# Antibody Fv mutations at a charged and hydrophobic surface of a BON domain-containing protein

The site posed a problem of mixed chemistry. Lysines and acidic residues lay among small aliphatic side chains and exposed backbone, so a binder had to cover nonpolar patches without stranding the polar groups beside them. The target was a BON domain-containing protein from Rhodocyclales, possibly a single domain of it, and the binder was an antibody Fv. All structures and outcomes described here were computed, and none was measured.

Target sequence: MEQVSQNPMDLPAAEAAKLVKRLVPAVDKDGKPTGKDEEVAVKAAEVFANRVRGDVLTVVTIDGQKLTGRVPPAKAEK

Starting Fv: VH: EVQLVESGGGLVQPGGSLRLSCAASGFSIINYLMHWVRQAPGKGLEWVGLIILIKGLKIYDPKFQDRATISADNSKNTAYLQMNSLRAEDTAVYYCARFSFSEPDYWGQGTLVTVSS VL: DIQMTQSPSSLSASVGDRVTITCRASRDIDGNLNWYQQKPGKAPKVLIYYAKRLHEGVPSRFSGSGSGTDYTLTISSLQPEDFATYYCLQDDDERATFGQGTKVEIK

This is the structural model for those sequences.
């Protein structure tokens, strides 16, 4: 299988990846959890699928996580 | 436990081909990025390319684009690297690696390919 | 194409020294930077992923920092087993690009 057809309501993987973040436990300088979360980048390679509905982007990663973000209102310009 | 075992190395004549295997265990390769990396004796690490099996996507460093093919067989949980038109500078240890997203990578032990007349 | 410039290419240090190694990306890689240690005859071993997150079992004397284009690996107190070659790797753009490596040698 060479490529999956893109849904016309989806973004390129690299663009979608920049619009979402994954939360992971924050760690101190010794590698121990602090009890807080921090955001980490989502890699283009891990985006399995994405869909835009209105200004909300939903991303599914290849390991099965579902992440959400916001799409800038490009069509709002005049 | 995660393991990657490369095989298929050995002595090859210039102009010949290599076909390397990366047998994976402890995880399913369909859900991960499977990379090929090489290292010539005394030199640094050089990325060759990857396959993302669930996406049907293969990406290569432009240096190898026209003579390398990466593939995988999900039923054998094995990734492959084929390279043609080998030259002396292709002599290297070839590694496969499972690169994970926000998680640690795993590497195989490597397999040596020597291109010599 | 993202280029990675790793510096220095080699350094000499004594046990107990603080060692820093830097990598600079040709563009913002959003923290998608890993650090690897490699000893002669062995496969590379991941130390740090996502720029600053220690891999399981890696001693806490190793730390990573940085953002955007500039990243640093620090060894706070060099130990005999830390004499090795270190590489950074970016994987932001579906490709991976290694730095050229830094050989840490005993003084």
């Amino acid at each position: 299988m060479e490529q999956v057809s893109q849904n016309p309501m989806d973004l390129p993987a690299a663009e979608a990846a920049k619009l979402v973040k994954r939360l992971v436990p924050a760690v101190d300088k010794d590698g121990k959890p602090t009890g807080k979360d921090e955001e980490v980048a989502v890699k283009a390679a891990e985006v399995f699928a994405n869909r835009v509905r209105g200004d909300v982007l939903t991303v599914v990663t290849i390991d099965g996580q579902k992440l959400t973000g916001r799409v800038p209102p490009a069509k709002a310009e005049k | 436990e995660v393991q990657l075992v490369e095989s298929g190395g050995g002595l090859v004549q210039p102009g010949g081909s290599l076909r390397l295997s990366c047998a994976a265990s402890g995880f399913s390769i369909i859900n991960y990025l499977m990379h090929w990396v090489r290292q010539a004796p005394g030199k640094g690490l050089e990325w060759v390319g990857l396959i993302i099996l669930i996406k049907g996507l293969k990406i290569y460093d432009p240096k190898f684009q026209d003579r390398a093919t990466i593939s995988a067989d999900n039923s054998k949980n094995t990734a492959y690297l084929q390279m043609n038109s080998l030259r002396a500078e292709d002599t290297a240890v070839y590694y496969c690696a499972r690169f994970s997203f926000s998680e640690p990578d795993y590497w195989g032990q490597g397999t040596l390919v020597t291109v010599s007349s | 194409d993202i280029q990675m410039t790793q510096s220095p290419s080699s350094l000499s240090a004594s046990v107990g020294d603080r060692v820093t190694i830097t990598c600079r990306a040709s563009r913002d890689i959003d923290g998608n930077l890993n650090w690897y240690q490699q000893k002669p005859g062995k496969a590379p071993k991941v130390l740090i992923y996502y720029a600053k997150r220690l891999h399981e079992g890696v001693p806490s004397r190793f730390s990573g920092s940085g953002s955007g284009t500039d990243y640093t690996l620090t060894i706070s107190s060099l130990q005999p087993e830390d004499f090795a070659t270190y590489y950074c790797l970016q994987d932001d753009d579906e490709r991976a690009t290694f730095g050229q490596g830094t050989k840490v040698e005993i003084k």

Numbering runs sequentially along each chain rather than by an antibody scheme. Binder residues carry the prefix VH or VL, and unprefixed residues belong to the target.

In the starting model, VH covered Ala45, Phe48 and Ile62, largely with hydrophobic side chains. VL lay against Val24 and the stretch from Val40 to Ala45, and formed salt bridges with Lys18, Lys21, Glu38 and Lys43. Each mutant was compared with the parent sequence, meaning the best design up to that point.

## VH Ile52→Glu

VH Ile52→Glu was predicted to be deleterious. The CDR-H2 isoleucine had rested against Ala45 and Ile62, whereas the mutant could not be placed reliably on the target. A carboxylate is costly to desolvate, and these nonpolar neighbours probably offered nothing in return. The parent sequence was retained.

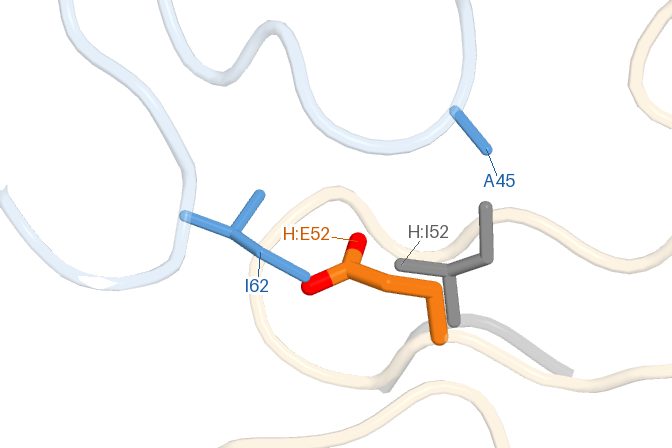
VH Ile52→Glu near Ala45 and Ile62, with the mutant laid onto the earlier pose and the old side chain in gray, the new one in orange and target residues in blue. Throughout, dashed lines are the polar contacts of just the one model drawn; only those that persist from model to model count as bonds in the text.

## VH Phe101→Asn

VH Phe101→Asn ranked higher and became the parent sequence. In CDR-H3, the phenylalanine had contacted Glu46, Ile62 and Asp63, while the asparagine instead hydrogen-bonded to the backbone of Ala41. Elsewhere, VH Asn31 reached Asp63 and VH Lys55 gained a bond to the Ala45 backbone, although VH Glu103 came near the like charge of Asp63 and VL Glu94 left Ala44. A small amide apparently suited this polar region better than an aromatic ring.

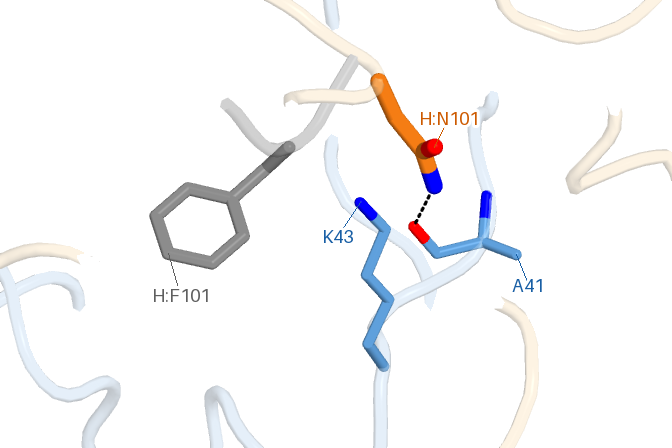
VH Phe101→Asn with Ala41 and Lys43, the old binder laid onto the new pose.

## VH Lys55→Thr

By the model, VH Lys55→Thr was less likely to bind, and it was discarded. The CDR-H2 lysine had hydrogen-bonded to the backbone of Ala45 and Val47 while lying against Ile62. Threonine touched only Phe48, and VH Asn31 lost a bond to the Ile62 backbone. The shorter side chain presumably could not reach the carbonyls that had received the lysine's ammonium group.

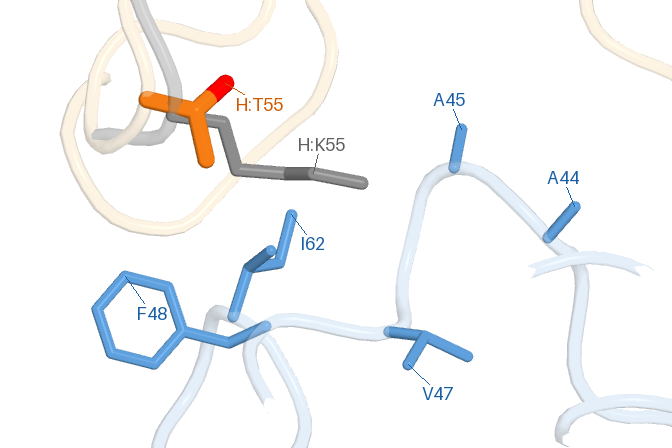
VH Lys55→Thr with Ala44, Ala45, Val47, Phe48 and Ile62.

## VH Ser102→Ala + VL Leu54→Lys

VH Ser102→Ala + VL Leu54→Lys was predicted to improve binding, and both mutations were carried forward. VH position 102 only grazed Arg22 and Val24 with either residue. In CDR-L2, the leucine had contacted Asp30; the lysine kept that contact, lay along Lys29 and hydrogen-bonded to its backbone. VH Glu103 also no longer sat close to Asp63. The lysine was a plausible contributor beside this acid-containing loop, but neither mutation was tested alone.

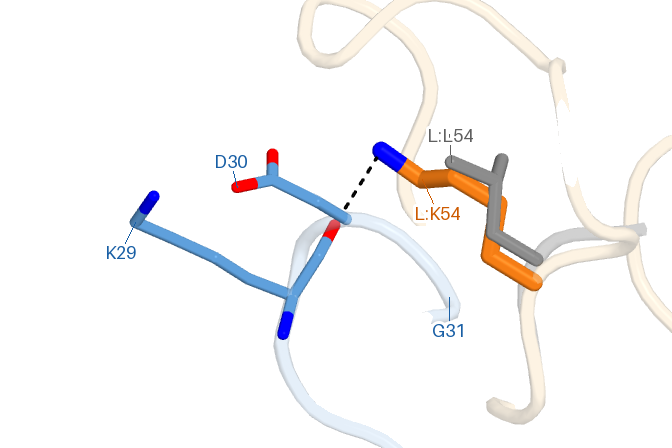
VL Leu54→Lys with Lys29, Asp30 and Gly31.

## VH Ile54→Trp

VH Ile54→Trp ranked far lower and was dropped. The tryptophan still met Phe48 and Ile62, as the isoleucine had, but its neighbours suffered. VH Ile52 came off Ile62, and VH Asn31 and VH Lys55 lost their bonds to the backbone of Ile62 and Ala45, respectively. The bulky indole probably pushed the surrounding loops away from the surface.

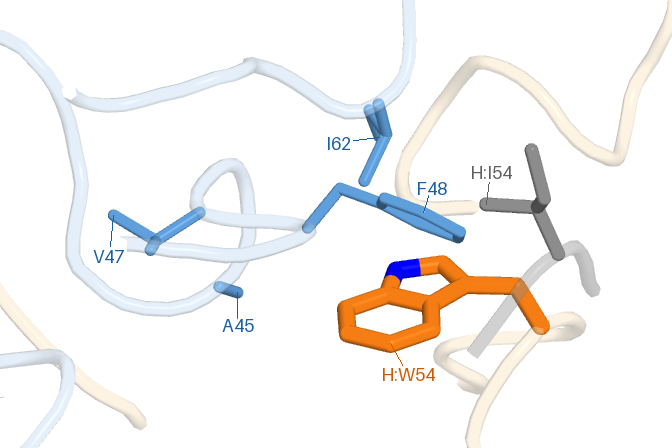
VH Ile54→Trp with Ala45, Val47, Phe48 and Ile62.

## VH Asn101→Phe + VL Lys54→Leu

The double reversion VH Asn101→Phe + VL Lys54→Leu was predicted to impair binding. The phenylalanine traded contact with Val40 and the Ala41 backbone bond for packing against Glu46 and Ile62. The leucine gave up the Lys29 bond and only brushed Asp30 and Gly31. VL Glu94 regained Ala44, while VH Asn31 left Asp63. The result was consistent with both backbone bonds being useful, without separating their contributions, and the parent sequence stood.

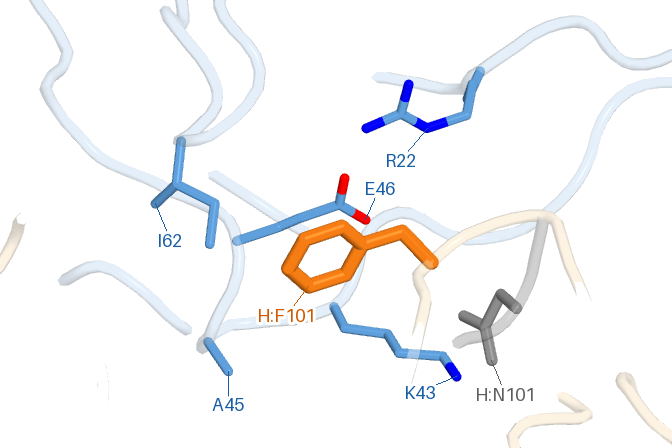
VH Asn101→Phe with Arg22, Lys43, Ala45, Glu46 and Ile62, the old binder laid onto the new pose.

## VL Glu94→Tyr

VL Glu94→Tyr was predicted to be beneficial and was adopted. The CDR-L3 glutamate had no persistent partner in the parent sequence, whereas the tyrosine lay against the helical residues Ala44 and Ala45. Covering their methyl groups with a ring apparently outweighed the loss of the salt bridge between VL Asp30 and Lys21.

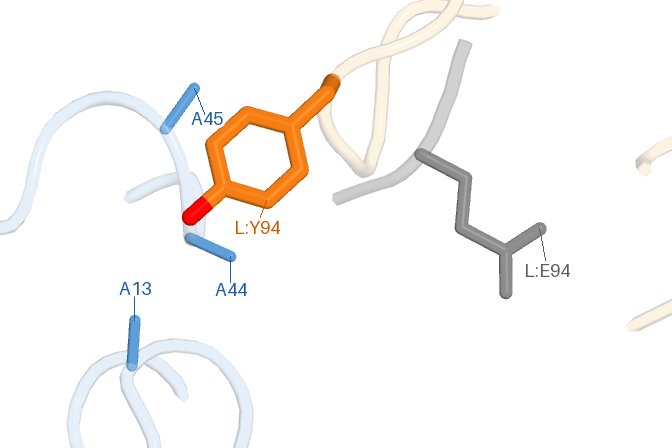
VL Glu94→Tyr with Ala13, Ala44 and Ala45.

## VL Tyr50→Phe

The model found VL Tyr50→Phe much less likely to bind, so the tyrosine stayed. Both rings packed against Val40 and Ala41, but only tyrosine hydrogen-bonded to the Ala41 backbone. Because the mutation removed just the hydroxyl, this comparison pointed to that bond as an important anchor for CDR-L2.

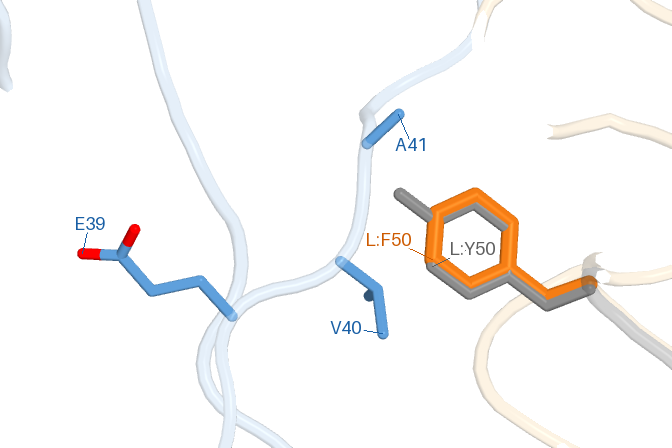
VL Tyr50→Phe with Glu39, Val40 and Ala41.

## VH Leu33→His + VL Tyr50→Phe + VL Asp91→Gly + VL Asp92→Ser

VH Leu33→His + VL Tyr50→Phe + VL Asp91→Gly + VL Asp92→Ser ranked far below the parent sequence and was set aside. No dependable complex emerged. The mutations replaced the leucine on Ala45, the hydroxyl bonded to Ala41, the carboxylate paired with Lys43 and a second aspartate that only skirted Lys43. Since VL Tyr50→Phe had been very costly alone, the other mutations could not be judged individually.

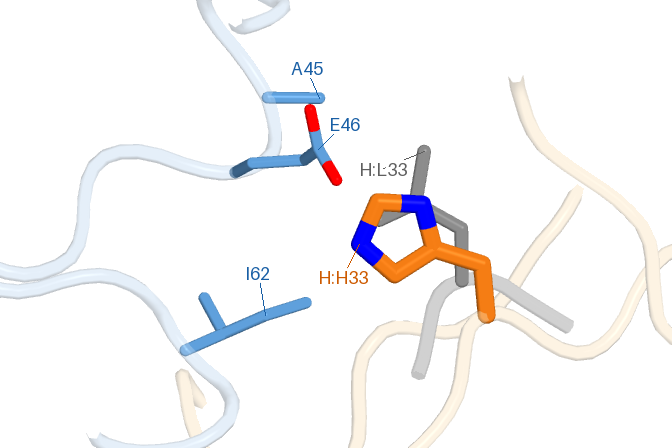
VH Leu33→His with Ala45, Glu46 and Ile62, the mutant laid onto the earlier pose.

## VL Gly31→Lys

VL Gly31→Lys was predicted to be neutral. Neither residue made lasting contact with the target from this CDR-L1 position, so the added charge probably remained in solvent. The glycine was kept.

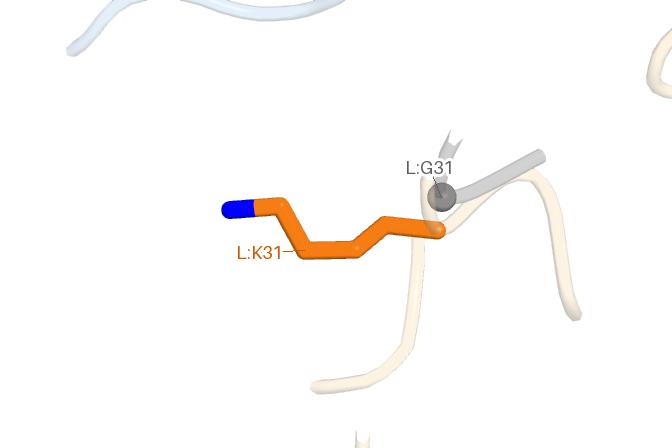
VL Gly31→Lys, with no target residue near enough to be drawn.

## VH Leu33→Pro + VH Ile52→Leu + VH Ile54→Leu + VH Ser100→Leu

VH Leu33→Pro + VH Ile52→Leu + VH Ile54→Leu + VH Ser100→Leu was predicted to be strongly deleterious and was rejected. In the parent sequence, the first three positions together covered Ala45, Phe48 and Ile62, and the serine lay at the edge of Lys43. The mutant's placement was too uncertain to assign contacts. Proline may have distorted CDR-H1, or the leucines may have fitted poorly, but hydrophobic character alone evidently did not suffice.

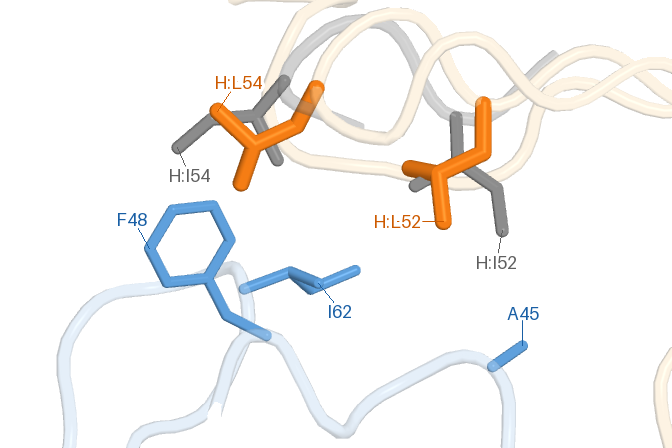
VH Ile54→Leu and VH Ile52→Leu with Ala45, Phe48 and Ile62.

## VH Asn31→Arg + VH Phe99→Ile + VL Lys54→Leu + VL Tyr94→Asp

VH Asn31→Arg + VH Phe99→Ile + VL Lys54→Leu + VL Tyr94→Asp ranked lower, leaving the parent sequence unchanged. The arginine preserved the Ile62 backbone bond and the Asp63 contact, and the isoleucine lost only a marginal approach to Lys43. The aspartate stayed on Ala44 and Ala45 and added a bond to the Ala45 backbone. The leucine kept Asp30 but released Lys29. That loss and the removal of the tyrosine ring were both possible causes.

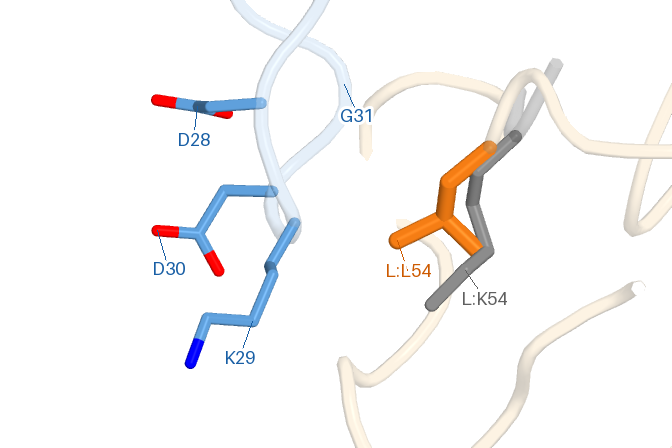
VL Lys54→Leu with Asp28, Lys29, Asp30 and Gly31.

## VH Asn31→Val + VH Ile54→Val + VL Tyr50→Asn + VL Glu56→Pro

VH Asn31→Val + VH Ile54→Val + VL Tyr50→Asn + VL Glu56→Pro was far less likely to bind, by the model, and was not kept. VH Val31 touched Ile62 and Asp63 without the backbone bond, and VH Val54 held Ile62 but not Phe48. VL Asn50 kept Val40 but lost Ala41, and VL Pro56 gave up faint contact with Asp30 and Gly31.

VH Asn101 also shifted from Val40 to Lys43, and VL Asp30 regained Lys21, while VL Arg27 approached the like charge of Lys18. Given the earlier single mutant, loss of the tyrosine was the leading suspect.

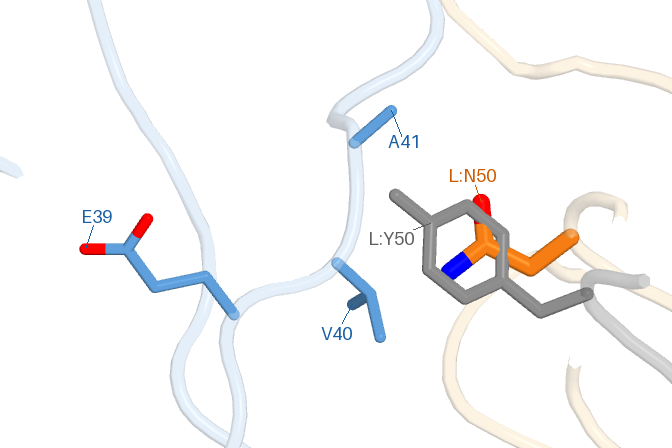
VL Tyr50→Asn with Glu39, Val40 and Ala41.

## VL Tyr50→Ser

VL Tyr50→Ser was predicted to impair binding severely and was discarded. The model gave no trustworthy arrangement of the complex. Serine has a hydroxyl but is probably too short to deliver it to Ala41 or to cover Val40. Together with the phenylalanine mutant, this suggested that the position needed both the ring and its hydroxyl.

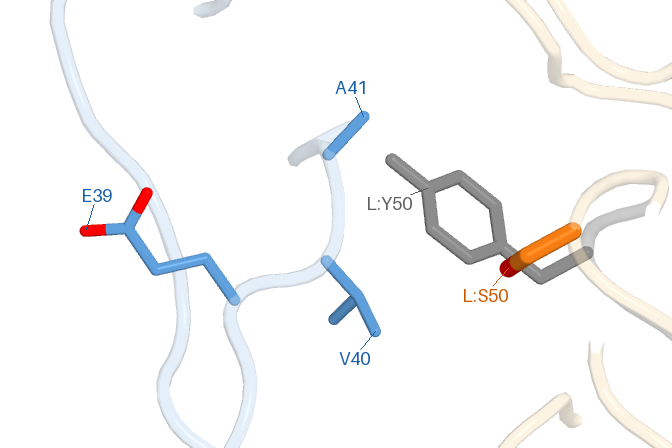
VL Tyr50→Ser with Glu39, Val40 and Ala41, the mutant laid onto the earlier pose.

## VH Asn31→Phe

VH Asn31→Phe ranked below the parent sequence, which was retained. The CDR-H1 residue still touched Asp63 but no longer bonded to the Ile62 backbone. A large nonpolar ring beside a carboxylate probably offered little to offset that loss.

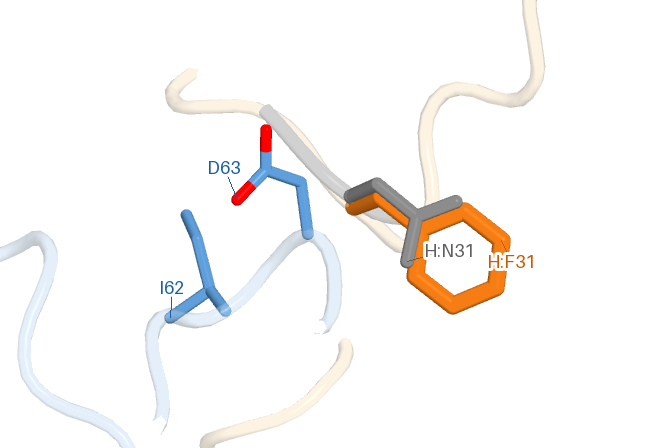
VH Asn31→Phe with Ile62 and Asp63.

## VH Asn31→Ser + VH Ile52→Val + VH Ile54→Ala + VL His55→Val

VH Asn31→Ser + VH Ile52→Val + VH Ile54→Ala + VL His55→Val was more likely to bind, by the model, and became the parent sequence. The serine kept Asp63 without the Ile62 backbone bond. VH Val52 and VH Ala54 both stayed on Ile62, releasing Ala45 and Phe48, respectively. VL position 55 remained at the fringe of Asp30 and Gly31.

The gains appeared elsewhere. VH Lys55 moved its backbone bond from Ala45 to Ala44 and packed against Val47, and VH Asn101 hydrogen-bonded to Lys43. Smaller side chains may have let VH settle more favorably, although no single mutation could be credited.

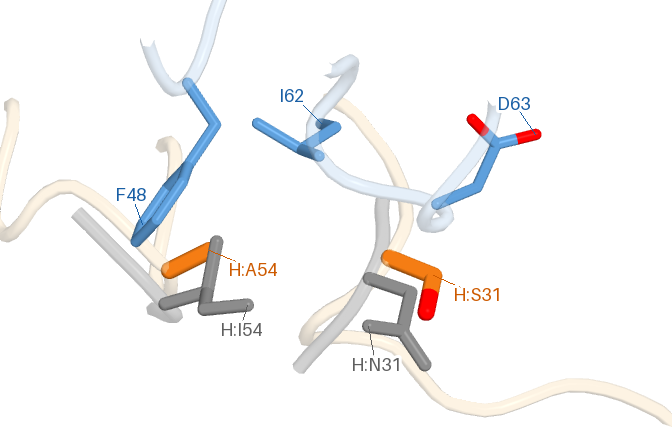
VH Ile54→Ala and VH Asn31→Ser with Phe48, Ile62 and Asp63.

## VL Asp92→Tyr

VL Asp92→Tyr ranked about level with the parent sequence and was not adopted. The CDR-L3 aspartate, originally paired with Lys18, by then only grazed it, and the tyrosine lightly touched Lys18 and Lys43. VH Lys55 regained its Ala45 backbone bond without evident benefit. VL position 92 appeared to be peripheral.

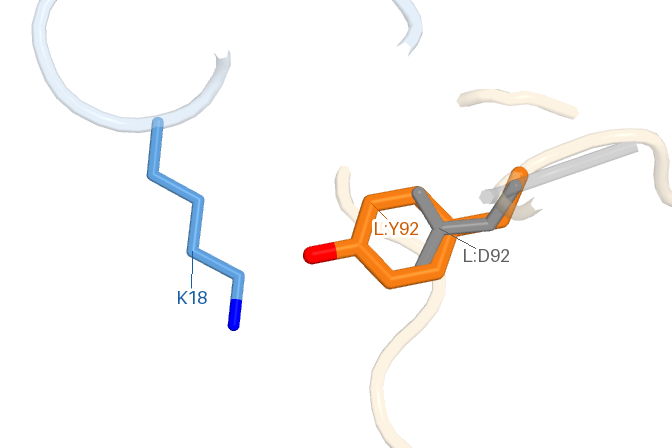
VL Asp92→Tyr with Lys18.

## VH Ser31→Asn + VH Leu33→Phe

VH Ser31→Asn + VH Leu33→Phe was predicted to be highly deleterious and was dropped. The asparagine touched Asp63 as the serine had. The phenylalanine spread beyond Ala45 to Lys43, Glu46 and Ile62, but VH Lys55 lost its Ala44 bond, and both VH Asn101 and VL Asn32 lost their bonds to Lys43. Crowding by the ring was the likelier explanation, since asparagine had been accommodated in earlier parent sequences, though neither mutation was isolated.

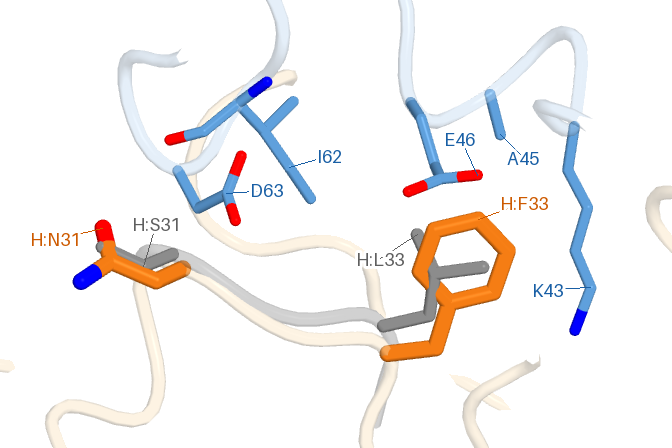
VH Leu33→Phe and VH Ser31→Asn with Lys43, Ala45, Glu46, Ile62 and Asp63.

## The resulting design and the preferences of the site

The best design carried Ser31, Val52, Ala54, Asn101 and Ala102 in VH, and Lys54, Val55 and Tyr94 in VL. It ranked far above the starting Fv, and its interface was predicted with confidence.

Final Fv: VH: EVQLVESGGGLVQPGGSLRLSCAASGFSIISYLMHWVRQAPGKGLEWVGLIVLAKGLKIYDPKFQDRATISADNSKNTAYLQMNSLRAEDTAVYYCARFSNAEPDYWGQGTLVTVSS VL: DIQMTQSPSSLSASVGDRVTITCRASRDIDGNLNWYQQKPGKAPKVLIYYAKRKVEGVPSRFSGSGSGTDYTLTISSLQPEDFATYYCLQDDDYRATFGQGTKVEIK

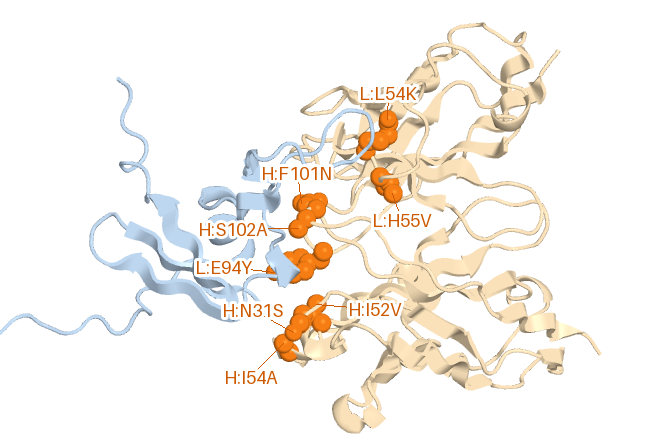
The whole final complex, with the target in pale blue, the binder in pale orange and side chains that differ from the start as orange spheres.

The predictions favored side chains that reached the target's exposed backbone. The clearest cases were VL Tyr50 and VH Asn101 at Ala41, and VH Lys55 at Ala44 and Val47, with less direct support for VL Lys54 at Lys29. Lys43 was held by VL Asp91, VL Asn32 and VH Asn101. VL Arg53 engaged Val24, Pro25, Val27 and Glu38, but was never varied.

For the nonpolar patches, the predictions favored a tyrosine at VL position 94 over Ala44 and Ala45, leucine at VH position 33, and compact aliphatic residues at VH positions 52 and 54 against Ile62. A small polar residue suited VH position 31 beside Asp63, while the changes at VL positions 31 and 92 made little difference. The features to avoid, by the model, were a carboxylate at VH position 52, a threonine in place of VH Lys55, any of the tested replacements of VL Tyr50, and bulky rings at VH positions 31, 54, 101 and probably 33.